The starting design was a 116-residue nanobody that sat against a DUF6950 domain-containing protein from Pseudomonadota, mainly by laying its CDR2 along a helix near the N-terminus of the target sequence. All structures and binding effects described here were computed, and none was measured in a laboratory.

Target sequence: MNVKKDFVALAEYISANTSTPFEWGKFDCCLAVADALRAMTGHDFAESFRGHYASKRGAAMALRRYGQGTIKDTLNHIFGPFKPRLNTGRGDVVLVHTDIGDALGVCFGGQIWCAAENGLQPLPMRRAICCWSVSCQ

Starting design: QVQLVESGGGLVQPGGRLRLSCAASGFTFSLYSMQWYRQSPGTERELVAAITNDGSYSDYGDSVKGRFTISRDNAKTTVYLEMNSLKPEDTATYYCSARRNFTQYWGRGTQVTVSS

In silico complex, binder last:
Amino acid sequence: MNVKKDFVALAEYISANTSTPFEWGKFDCCLAVADALRAMTGHDFAESFRGHYASKRGAAMALRRYGQGTIKDTLNHIFGPFKPRLNTGRGDVVLVHTDIGDALGVCFGGQIWCAAENGLQPLPMRRAICCWSVSCQ
Amino acid sequence: QVQLVESGGGLVQPGGRLRLSCAASGFTFSLYSMQWYRQSPGTERELVAAITNDGSYSDYGDSVKGRFTISRDNAKTTVYLEMNSLKPEDTATYYCSARRNFTQYWGRGTQVTVSS
């Protein structure tokens, strides 16, 4: 099912968080994207994960306990099968390679916005592995 | 008291143009995104245009892209909608809205009628 997408709210979220420090379990490579989606849609796709981890290892355990084991399988469950990277659109969730390994980003302005140590930072679209359209199942 | 007061509506022929204004008071305007919505009788209210609090990004409903332009002047606490190439289907009551997180304020609306 398609959700209404507020791209002005997404733009404001990104602008407001270009200096937010990275913190596992609060503002990290997955929760920063969930917060972007909450700003854009009003829906918190990571609600079950919040408050349940505070480290990289804890995030991996949370994926097994509250998700489908991996980031990719968890997102396939939430949003349906991933799309090829060339089909990435504004507001899509994107799987990427980053300095800290595989992470999530949100597509906006022809770039992929990902949480890095000192806030959301843009990555070029060629960094995309695959993507998902945001929807409620 | 929060106030959003729309003006600039009226009757215009197809192909014509109008400029709507919305004067805001009673809140910190520069912290709020601004929107224009419209509603015709018997339909749901639909988003026409939206602009970020600092004016750096705007978005439009599909039916008005390329014809309408939203802008804001934070010094005058006013948001605008430039409406070009007007069509009969643009006939509606146009509402100004201000939003920050889950807080949303509404104006009372101004009528735009596009008819020959």

Residues are numbered sequentially along each chain, without an antibody numbering scheme. The binder's Tyr57 lay against Phe7, Val8 and Ala11 of the target helix and Phe108 of a target strand, and hydrogen-bonded to Arg90 in a target loop. Nearby, the binder's Asp59 touched Phe7 and formed a salt bridge with the same arginine.

Also in CDR2, Ala50 rested on the target's Val8, Thr52 spanned Val8 and Glu12, and Asn53 made a backbone hydrogen bond with Glu12. From CDR3, Arg99 paired with the target's Asp6, while framework Lys65 placed a positive charge close to the similarly charged target Arg90.

## Mutant 1: T52S+N101Y

The T52S+N101Y mutant was predicted to associate with the target far less readily than the parent sequence, meaning the best design so far, here the starting one. In CDR2, Thr52 had leaned on the target's Val8 and Glu12, whereas Asn101 in CDR3 had no lasting contact. The mutant could not be placed reliably on the target. Serine lacks threonine's methyl group and may have loosened the fit against the helix, but the bulky new tyrosine could also have been responsible. Neither swap was kept.

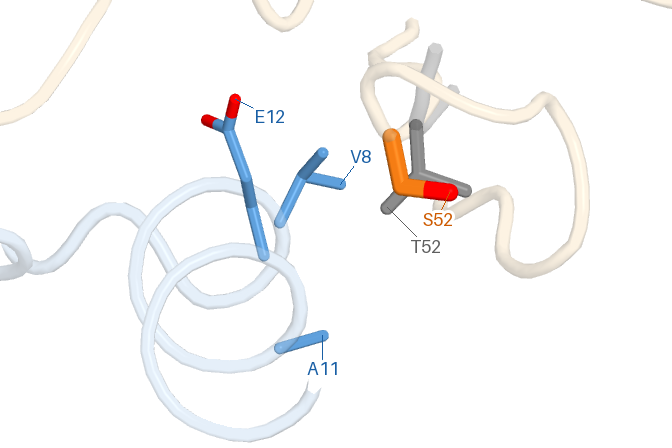
Close-up of T52S near target Val8, Ala11 and Glu12, with the old side chain in gray, the new one in orange and target residues in blue. Each close-up shows one of several predicted models, with close polar atoms joined by dashes; a bond that most other predictions lack is treated as absent in the text.

## Mutant 2: S33Y+N53K

With S33Y+N53K in place, the binder was predicted to underperform the parent sequence by a wide margin. Ser33 in CDR1 had only grazed the target's Val8 and Glu12, and Asn53 in CDR2 had made the backbone hydrogen bond with Glu12. No dependable bound arrangement emerged afterwards. A lysine near a glutamate looks attractive, but the tyrosine ring may have crowded the helix, or losing asparagine may have reshaped the CDR2 turn. The pair was dropped.

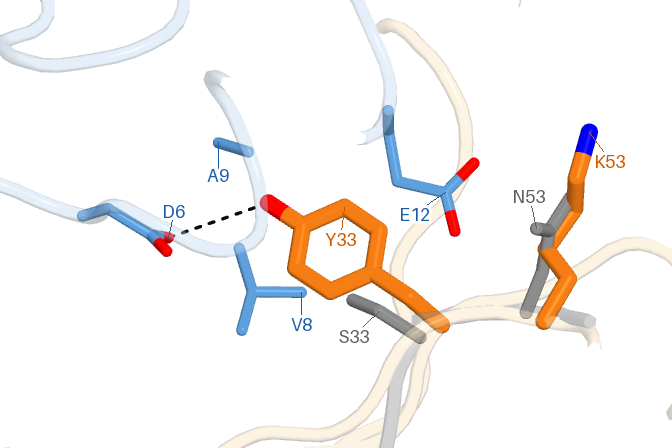
Close-up of S33Y+N53K with target Asp6, Val8, Ala9 and Glu12.

## Mutant 3: A50Y+I51N

The modelled complex with the A50Y+I51N mutant held together far less tightly than that of the parent sequence. In CDR2, Ala50 had sat against the target's Val8 and Ile51 had just brushed it. After the swaps, the binder's position was uncertain. Tyrosine probably needed more room than the valine left, and a polar residue in place of isoleucine may have unsettled the base of the loop. The parent sequence stayed as it was.

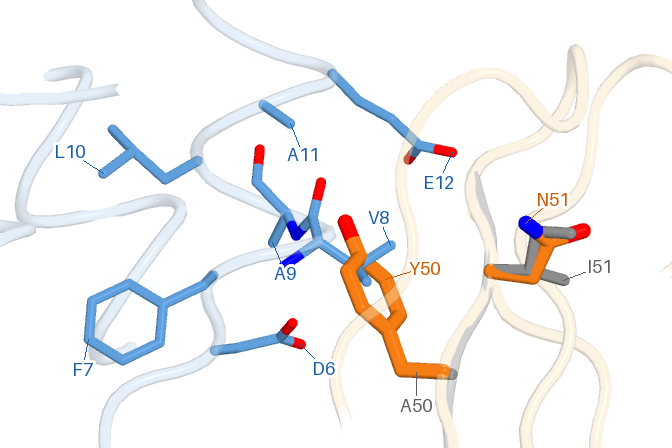
A50Y+I51N laid onto the parent sequence's pose, with target residues Asp6 through Glu12.

## Mutant 4: D59G

Should D59G be made, the prediction ran, recognition of the target would deteriorate sharply. Glycine removed the CDR2 side chain that had touched the target's Phe7 and paired with its Arg90, and the mutant found no convincing way to dock. As a lone swap, it showed that the modelled complex depended on Asp59. The lost salt bridge was the likeliest cause, although added backbone flexibility may have contributed. Aspartate was retained.

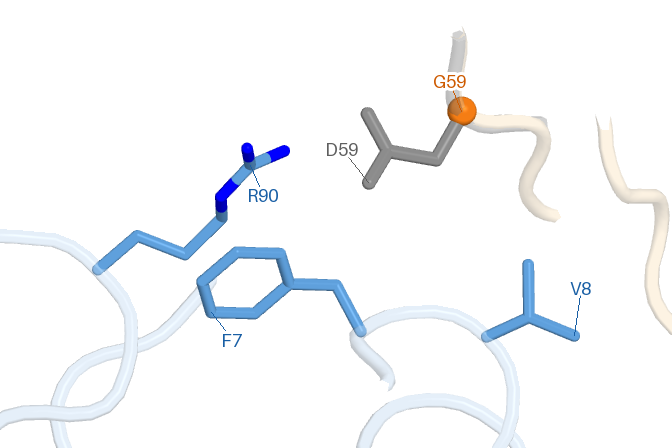
D59G laid onto the parent sequence's pose, with target Phe7, Val8 and Arg90.

## Mutant 5: Y57N+D59G

With Y57N+D59G in place, computed binding was far weaker than for the parent sequence. These CDR2 swaps removed both side chains that had bonded to the target's Arg90, including the ring that covered its Phe7, Val8, Ala11 and Phe108. No trustworthy complex resulted. Asparagine seemed too short and polar for that hydrophobic patch, but D59G had been very damaging alone, so the cost of Y57N could not be separated. Both were discarded.

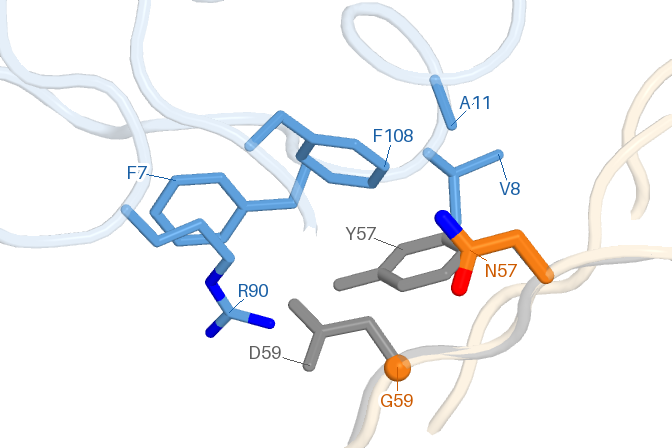
Y57N+D59G superimposed on the parent sequence's pose, with target Phe7, Val8, Ala11, Arg90 and Phe108.

## Mutant 6: S33L+T52R

From what the model said, S33L+T52R likely diminished binding greatly relative to the parent sequence. Ser33 in CDR1 had lightly touched the target's Val8 and Glu12, and Thr52 in CDR2 had fitted closely against them. With both enlarged, the binder had no well-defined position. Arginine could in principle have paired with Glu12, but the added bulk plausibly held the binder off the helix. Neither swap went forward.

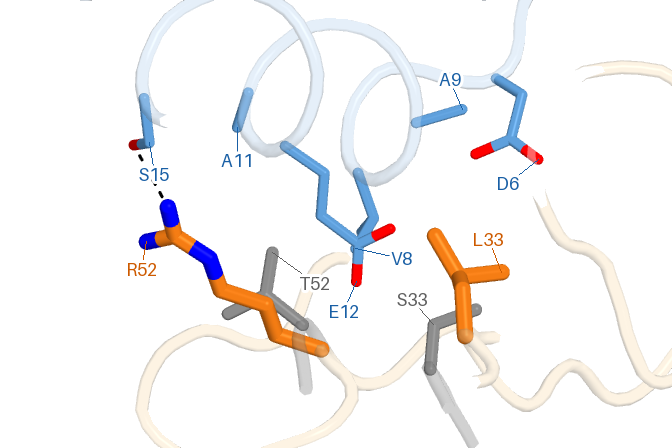
Close-up of S33L+T52R with target Asp6, Val8, Ala9, Ala11, Glu12 and Ser15.

## Mutant 7: N101R+T103I

The N101R+T103I mutant was expected to associate with the target much less readily than the parent sequence. Neither Asn101 nor Thr103, both in CDR3, had touched the target consistently, yet the mutant could not be docked with any certainty. The contacts did not explain this, though a change in loop shape was one possibility. The swaps were set aside.

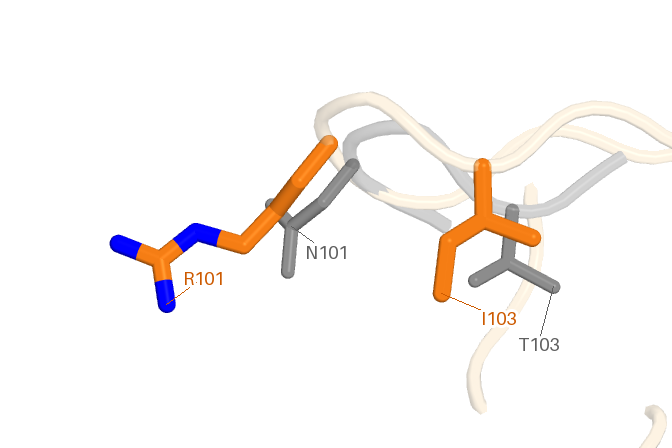
Close-up of N101R+T103I, with no target residue near enough to be drawn.

## Mutant 8: S33A+A50R

Carrying S33A+A50R, the binder fell far short of the parent sequence in predicted binding. The CDR1 swap took only a hydroxyl from the edge of the target's Val8 and Glu12, while the CDR2 swap put a long, charged side chain where a methyl group had met Val8. No reliable placement remained. Arginine looked the more disruptive change, echoing the earlier tyrosine at binder position 50, but neither swap was tested alone. Both were dropped.

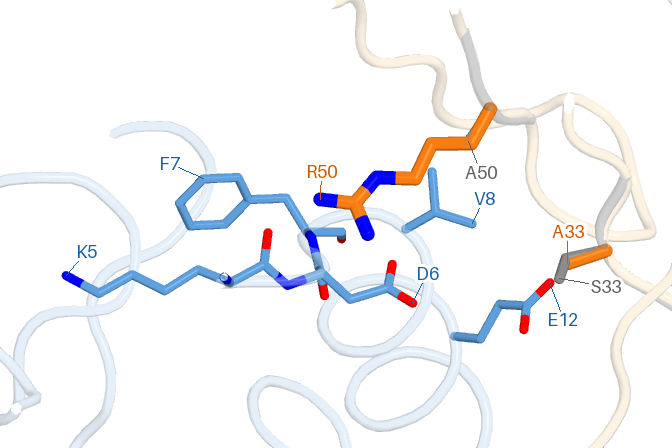
S33A+A50R laid onto the parent sequence's pose, with target Lys5, Asp6, Phe7, Val8 and Glu12.

## Mutant 9: R99K+N101G

The complex with the R99K+N101G mutant was computed to be tighter than that of the parent sequence. In CDR3, Lys99 preserved the salt bridge that arginine had made with the target's Asp6, and Gly101, like the asparagine before it, had no regular target partner.

The contact changes appeared elsewhere. The binder's Asn53 now nestled against the target's Glu12, and its Lys65 no longer sat near the positive charge of the target's Arg90. A slimmer cation or a more flexible loop may have let the binder settle more comfortably, though this mutant could not apportion the credit. Both swaps were carried into the new parent sequence.

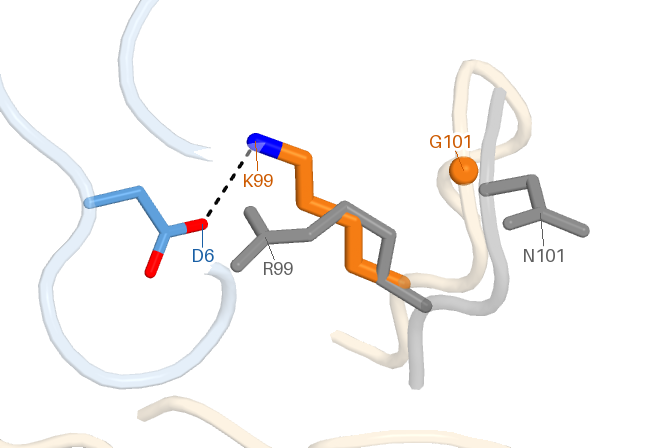
Close-up of R99K+N101G with target Asp6.

## Mutant 10: Y57H+D59L

Were Y57H+D59L adopted, predicted recognition would be far poorer than for the updated parent sequence. In CDR2, Tyr57 had covered the target's hydrophobic patch and hydrogen-bonded to its Arg90, with which Asp59 formed a salt bridge. The mutant settled into no clear binding mode. Histidine offered a smaller, more polar ring and leucine had no charge, so both the packing and the hold on the arginine probably suffered. Neither was kept.

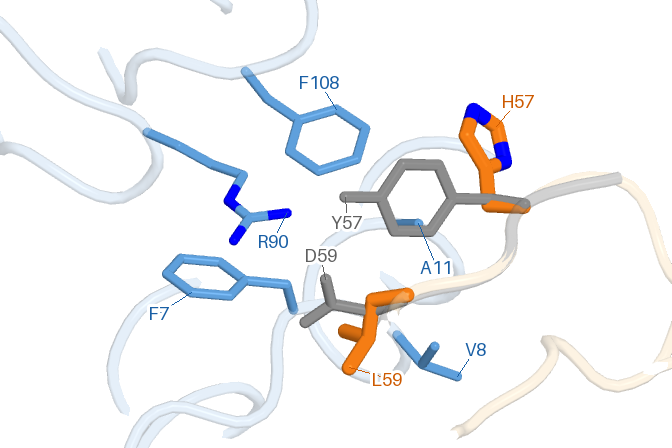
Y57H+D59L superimposed on the parent sequence's pose, with target Phe7, Val8, Ala11, Arg90 and Phe108.

## Mutant 11: F102E

With F102E in place, predicted binding was stronger than for the parent sequence. Phe102 in CDR3 had only skimmed the target's Arg38, and the glutamate made no persistent contact at all. In particular, no salt bridge with Arg38 appeared, so the contacts left the gain unexplained. A charged side chain may simply have suited an exposed loop position better than an aromatic ring. F102E joined R99K+N101G in the parent sequence.

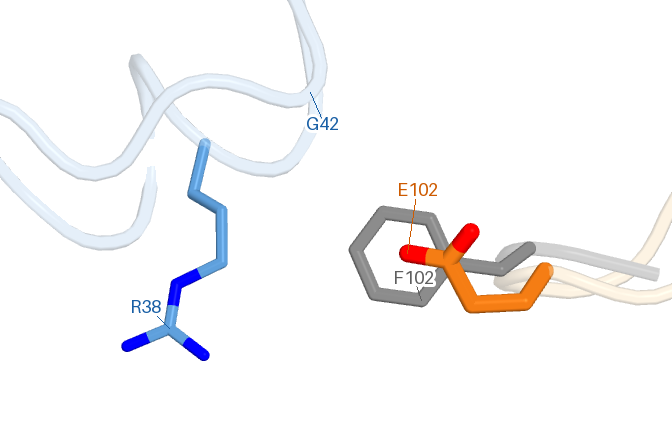
Close-up of F102E with target Arg38 and Gly42.

## Mutant 12: A50P

According to the model, A50P likely left binding far weaker than for the parent sequence. Ala50 had rested on the target's Val8, and the proline mutant could not be positioned with confidence. Proline is fairly small and nonpolar, but it restricts the backbone and lacks an amide hydrogen, so it may have distorted the strand at the start of CDR2. Taken with the tyrosine and arginine mutants, this suggested a need for both small size and an ordinary backbone. Alanine stayed.

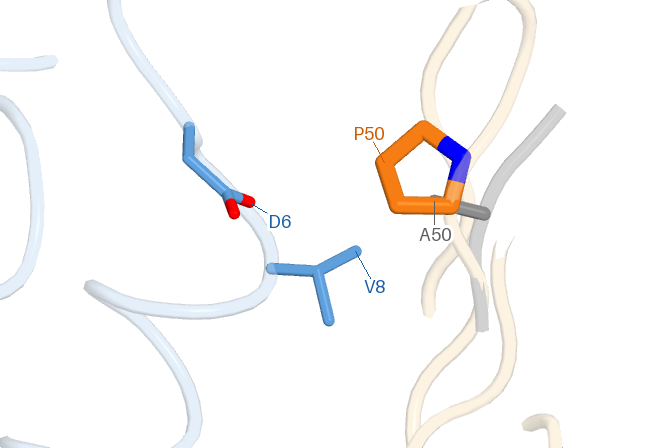
Close-up of A50P with target Asp6 and Val8.

## Mutant 13: S33I

The S33I mutant was predicted to associate far less readily than the parent sequence. Where serine in CDR1 had merely grazed the target's Val8 and Glu12, isoleucine pressed against Val8, Ala9 and Glu12. However, the binder shifted, and its Thr52 lost contact with Val8 and Glu12. The branched side chain seemed to act as a wedge, gaining its own contacts at the expense of the CDR2 fit. Serine was retained.

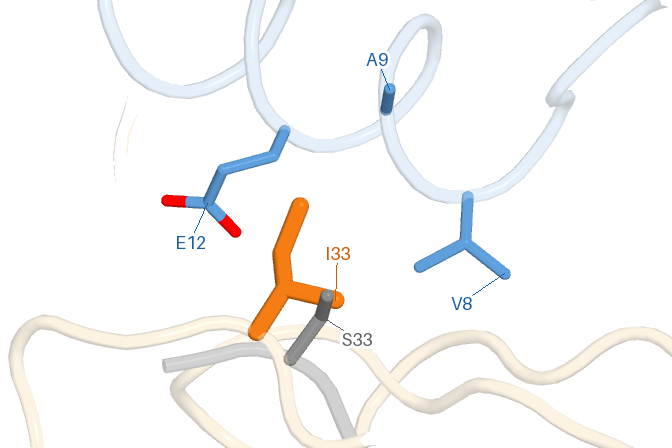
Close-up of S33I with target Val8, Ala9 and Glu12.

## Mutant 14: S33G+S58A

With S33G+S58A, the modelled binder heavily underperformed the parent sequence. Gly33 in CDR1 still brushed the target's Glu12 but lost serine's light touch on Val8. Position 58 in CDR2 had no sustained contact as either serine or alanine. Such small contact changes did not account for so large a drop, although either serine might have helped to hold its loop in shape. The pair was discarded.

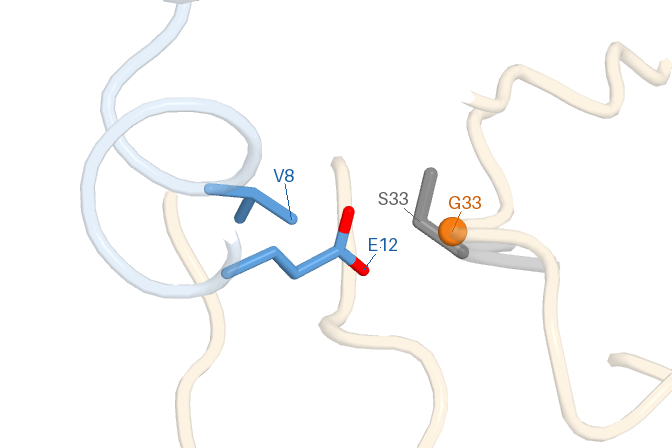
Close-up of S33G with target Val8 and Glu12.

## Mutant 15: K99R

The predicted complex with the K99R mutant was far looser than that of the parent sequence. Restoring the original CDR3 arginine kept the salt bridge with the target's Asp6, but the binder's Asn53 lost the packing against target Glu12 that had arrived with R99K+N101G. This reversal isolated position 99 and showed that lysine mattered, at least alongside Gly101 and Glu102. Since the charge was unchanged, arginine's longer reach and broader tip may have seated the binder less well. Lysine stayed.

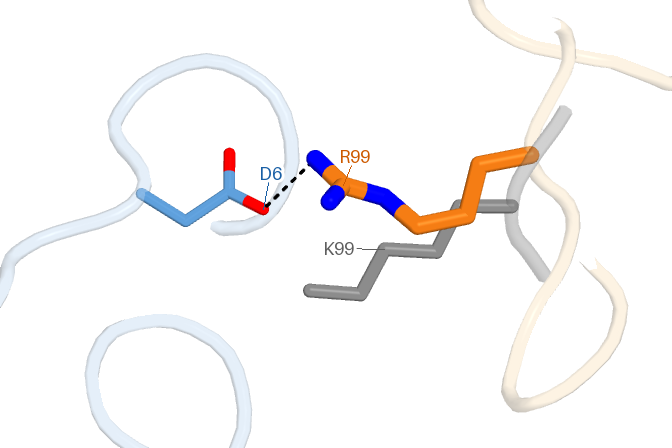
Close-up of K99R with target Asp6.

## Mutant 16: Y57Q

Should Y57Q be made, recognition was forecast to fall far below that of the parent sequence. The CDR2 tyrosine had lain across the target's Phe7, Val8, Ala11 and Phe108 while hydrogen-bonding to Arg90, and without it no credible bound structure emerged. Glutamine can form hydrogen bonds but has no broad aromatic face, so this lone swap suggested that polar chemistry alone could not anchor the position. It was not kept.

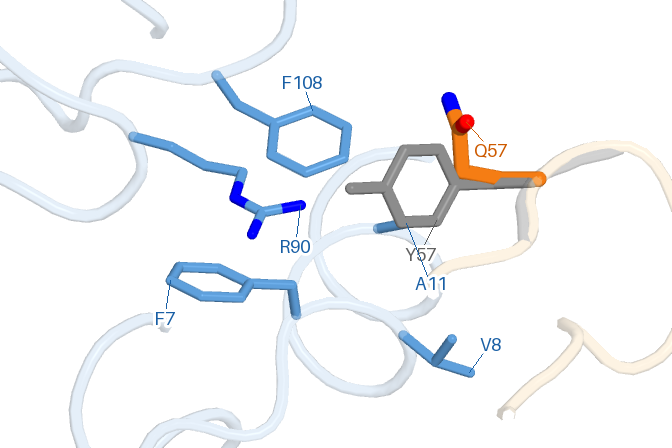
Y57Q laid onto the parent sequence's pose, with target Phe7, Val8, Ala11, Arg90 and Phe108.

## Mutant 17: D59S

With D59S in place, modelled binding was much weaker than for the parent sequence. Aspartate in CDR2 had met the target's Phe7 and paired with its Arg90, whereas serine made only glancing contact with its Val8. A small polar side chain was therefore not enough. Glycine, leucine and serine all lacked the negative charge, which pointed to the salt bridge as the important feature. The parent sequence was unchanged.

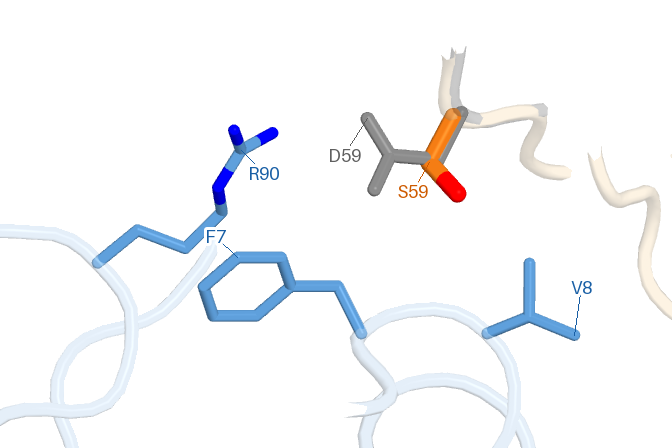
Close-up of D59S with target Phe7, Val8 and Arg90.

## Mutant 18: T52A+Y57F

By the model's account, T52A+Y57F likely diminished binding severely compared with the parent sequence. In CDR2, Phe57 still covered the target's Phe7, Val8, Ala11 and Phe108, but it had no hydroxyl to bond with Arg90. The binder's Ala52 stayed against target Glu12 and no longer reached Val8. Either loss, or both, could have caused the drop, and preserving the aromatic packing did not prevent it. Neither swap was carried forward.

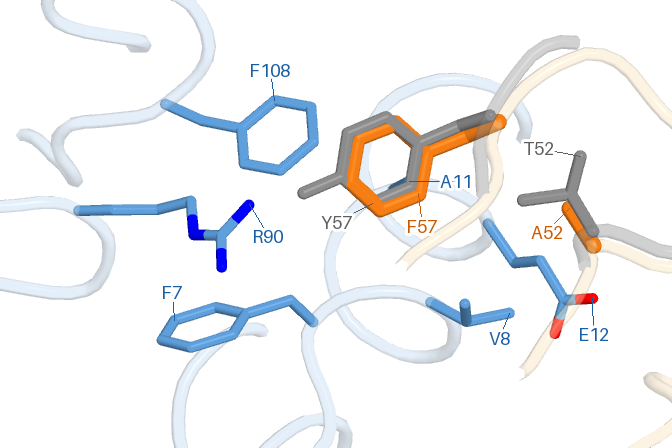
Close-up of T52A+Y57F with target Phe7, Val8, Ala11, Glu12, Arg90 and Phe108.

## The resulting design

The best design overall carried R99K+N101G+F102E, all in CDR3. It was predicted to bind far better than the starting design, and its interface was modelled with confidence.

Final sequence: QVQLVESGGGLVQPGGRLRLSCAASGFTFSLYSMQWYRQSPGTERELVAAITNDGSYSDYGDSVKGRFTISRDNAKTTVYLEMNSLKPEDTATYYCSAKRGETQYWGRGTQVTVSS

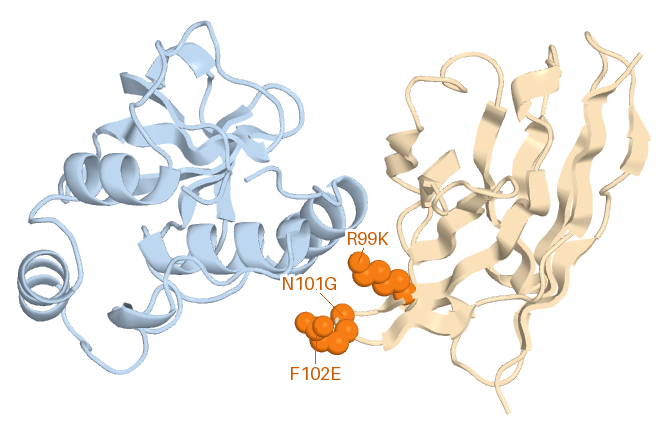
The whole final complex, with the target in pale blue, the binder in pale orange and the side chains changed by R99K+N101G+F102E as orange spheres.

## What this target wants from a binder

The predictions favored leaving CDR2 intact to carry the interface. Binder position 57 did best as tyrosine, with a ring for the target's Phe7, Val8, Ala11 and Phe108 and a hydroxyl for its Arg90, while position 59 called for a negative charge, supplied by aspartate, against that same arginine. Along the target helix, compact binder residues were preferred: Ala50 against Val8, Thr52 across Val8 and Glu12, and Asn53 at Glu12, with Ser33 of CDR1 at the edge. The evidence for Thr52, Asn53 and the tyrosine hydroxyl came only from paired swaps.

In CDR3, the predictions favored lysine over arginine at position 99 for pairing with the target's Asp6, and glutamate over phenylalanine at 102. Glycine at 101 was compatible with these, although its own contribution was never isolated.

The changes to avoid, on these predictions, were added bulk at binder positions 33, 50 and 52, proline at 50, and loss of the ring at 57 or the charge at 59. Trimming positions 33 and 52 also fared badly in paired swaps, which suggested that the helix wanted side chains close to their original size.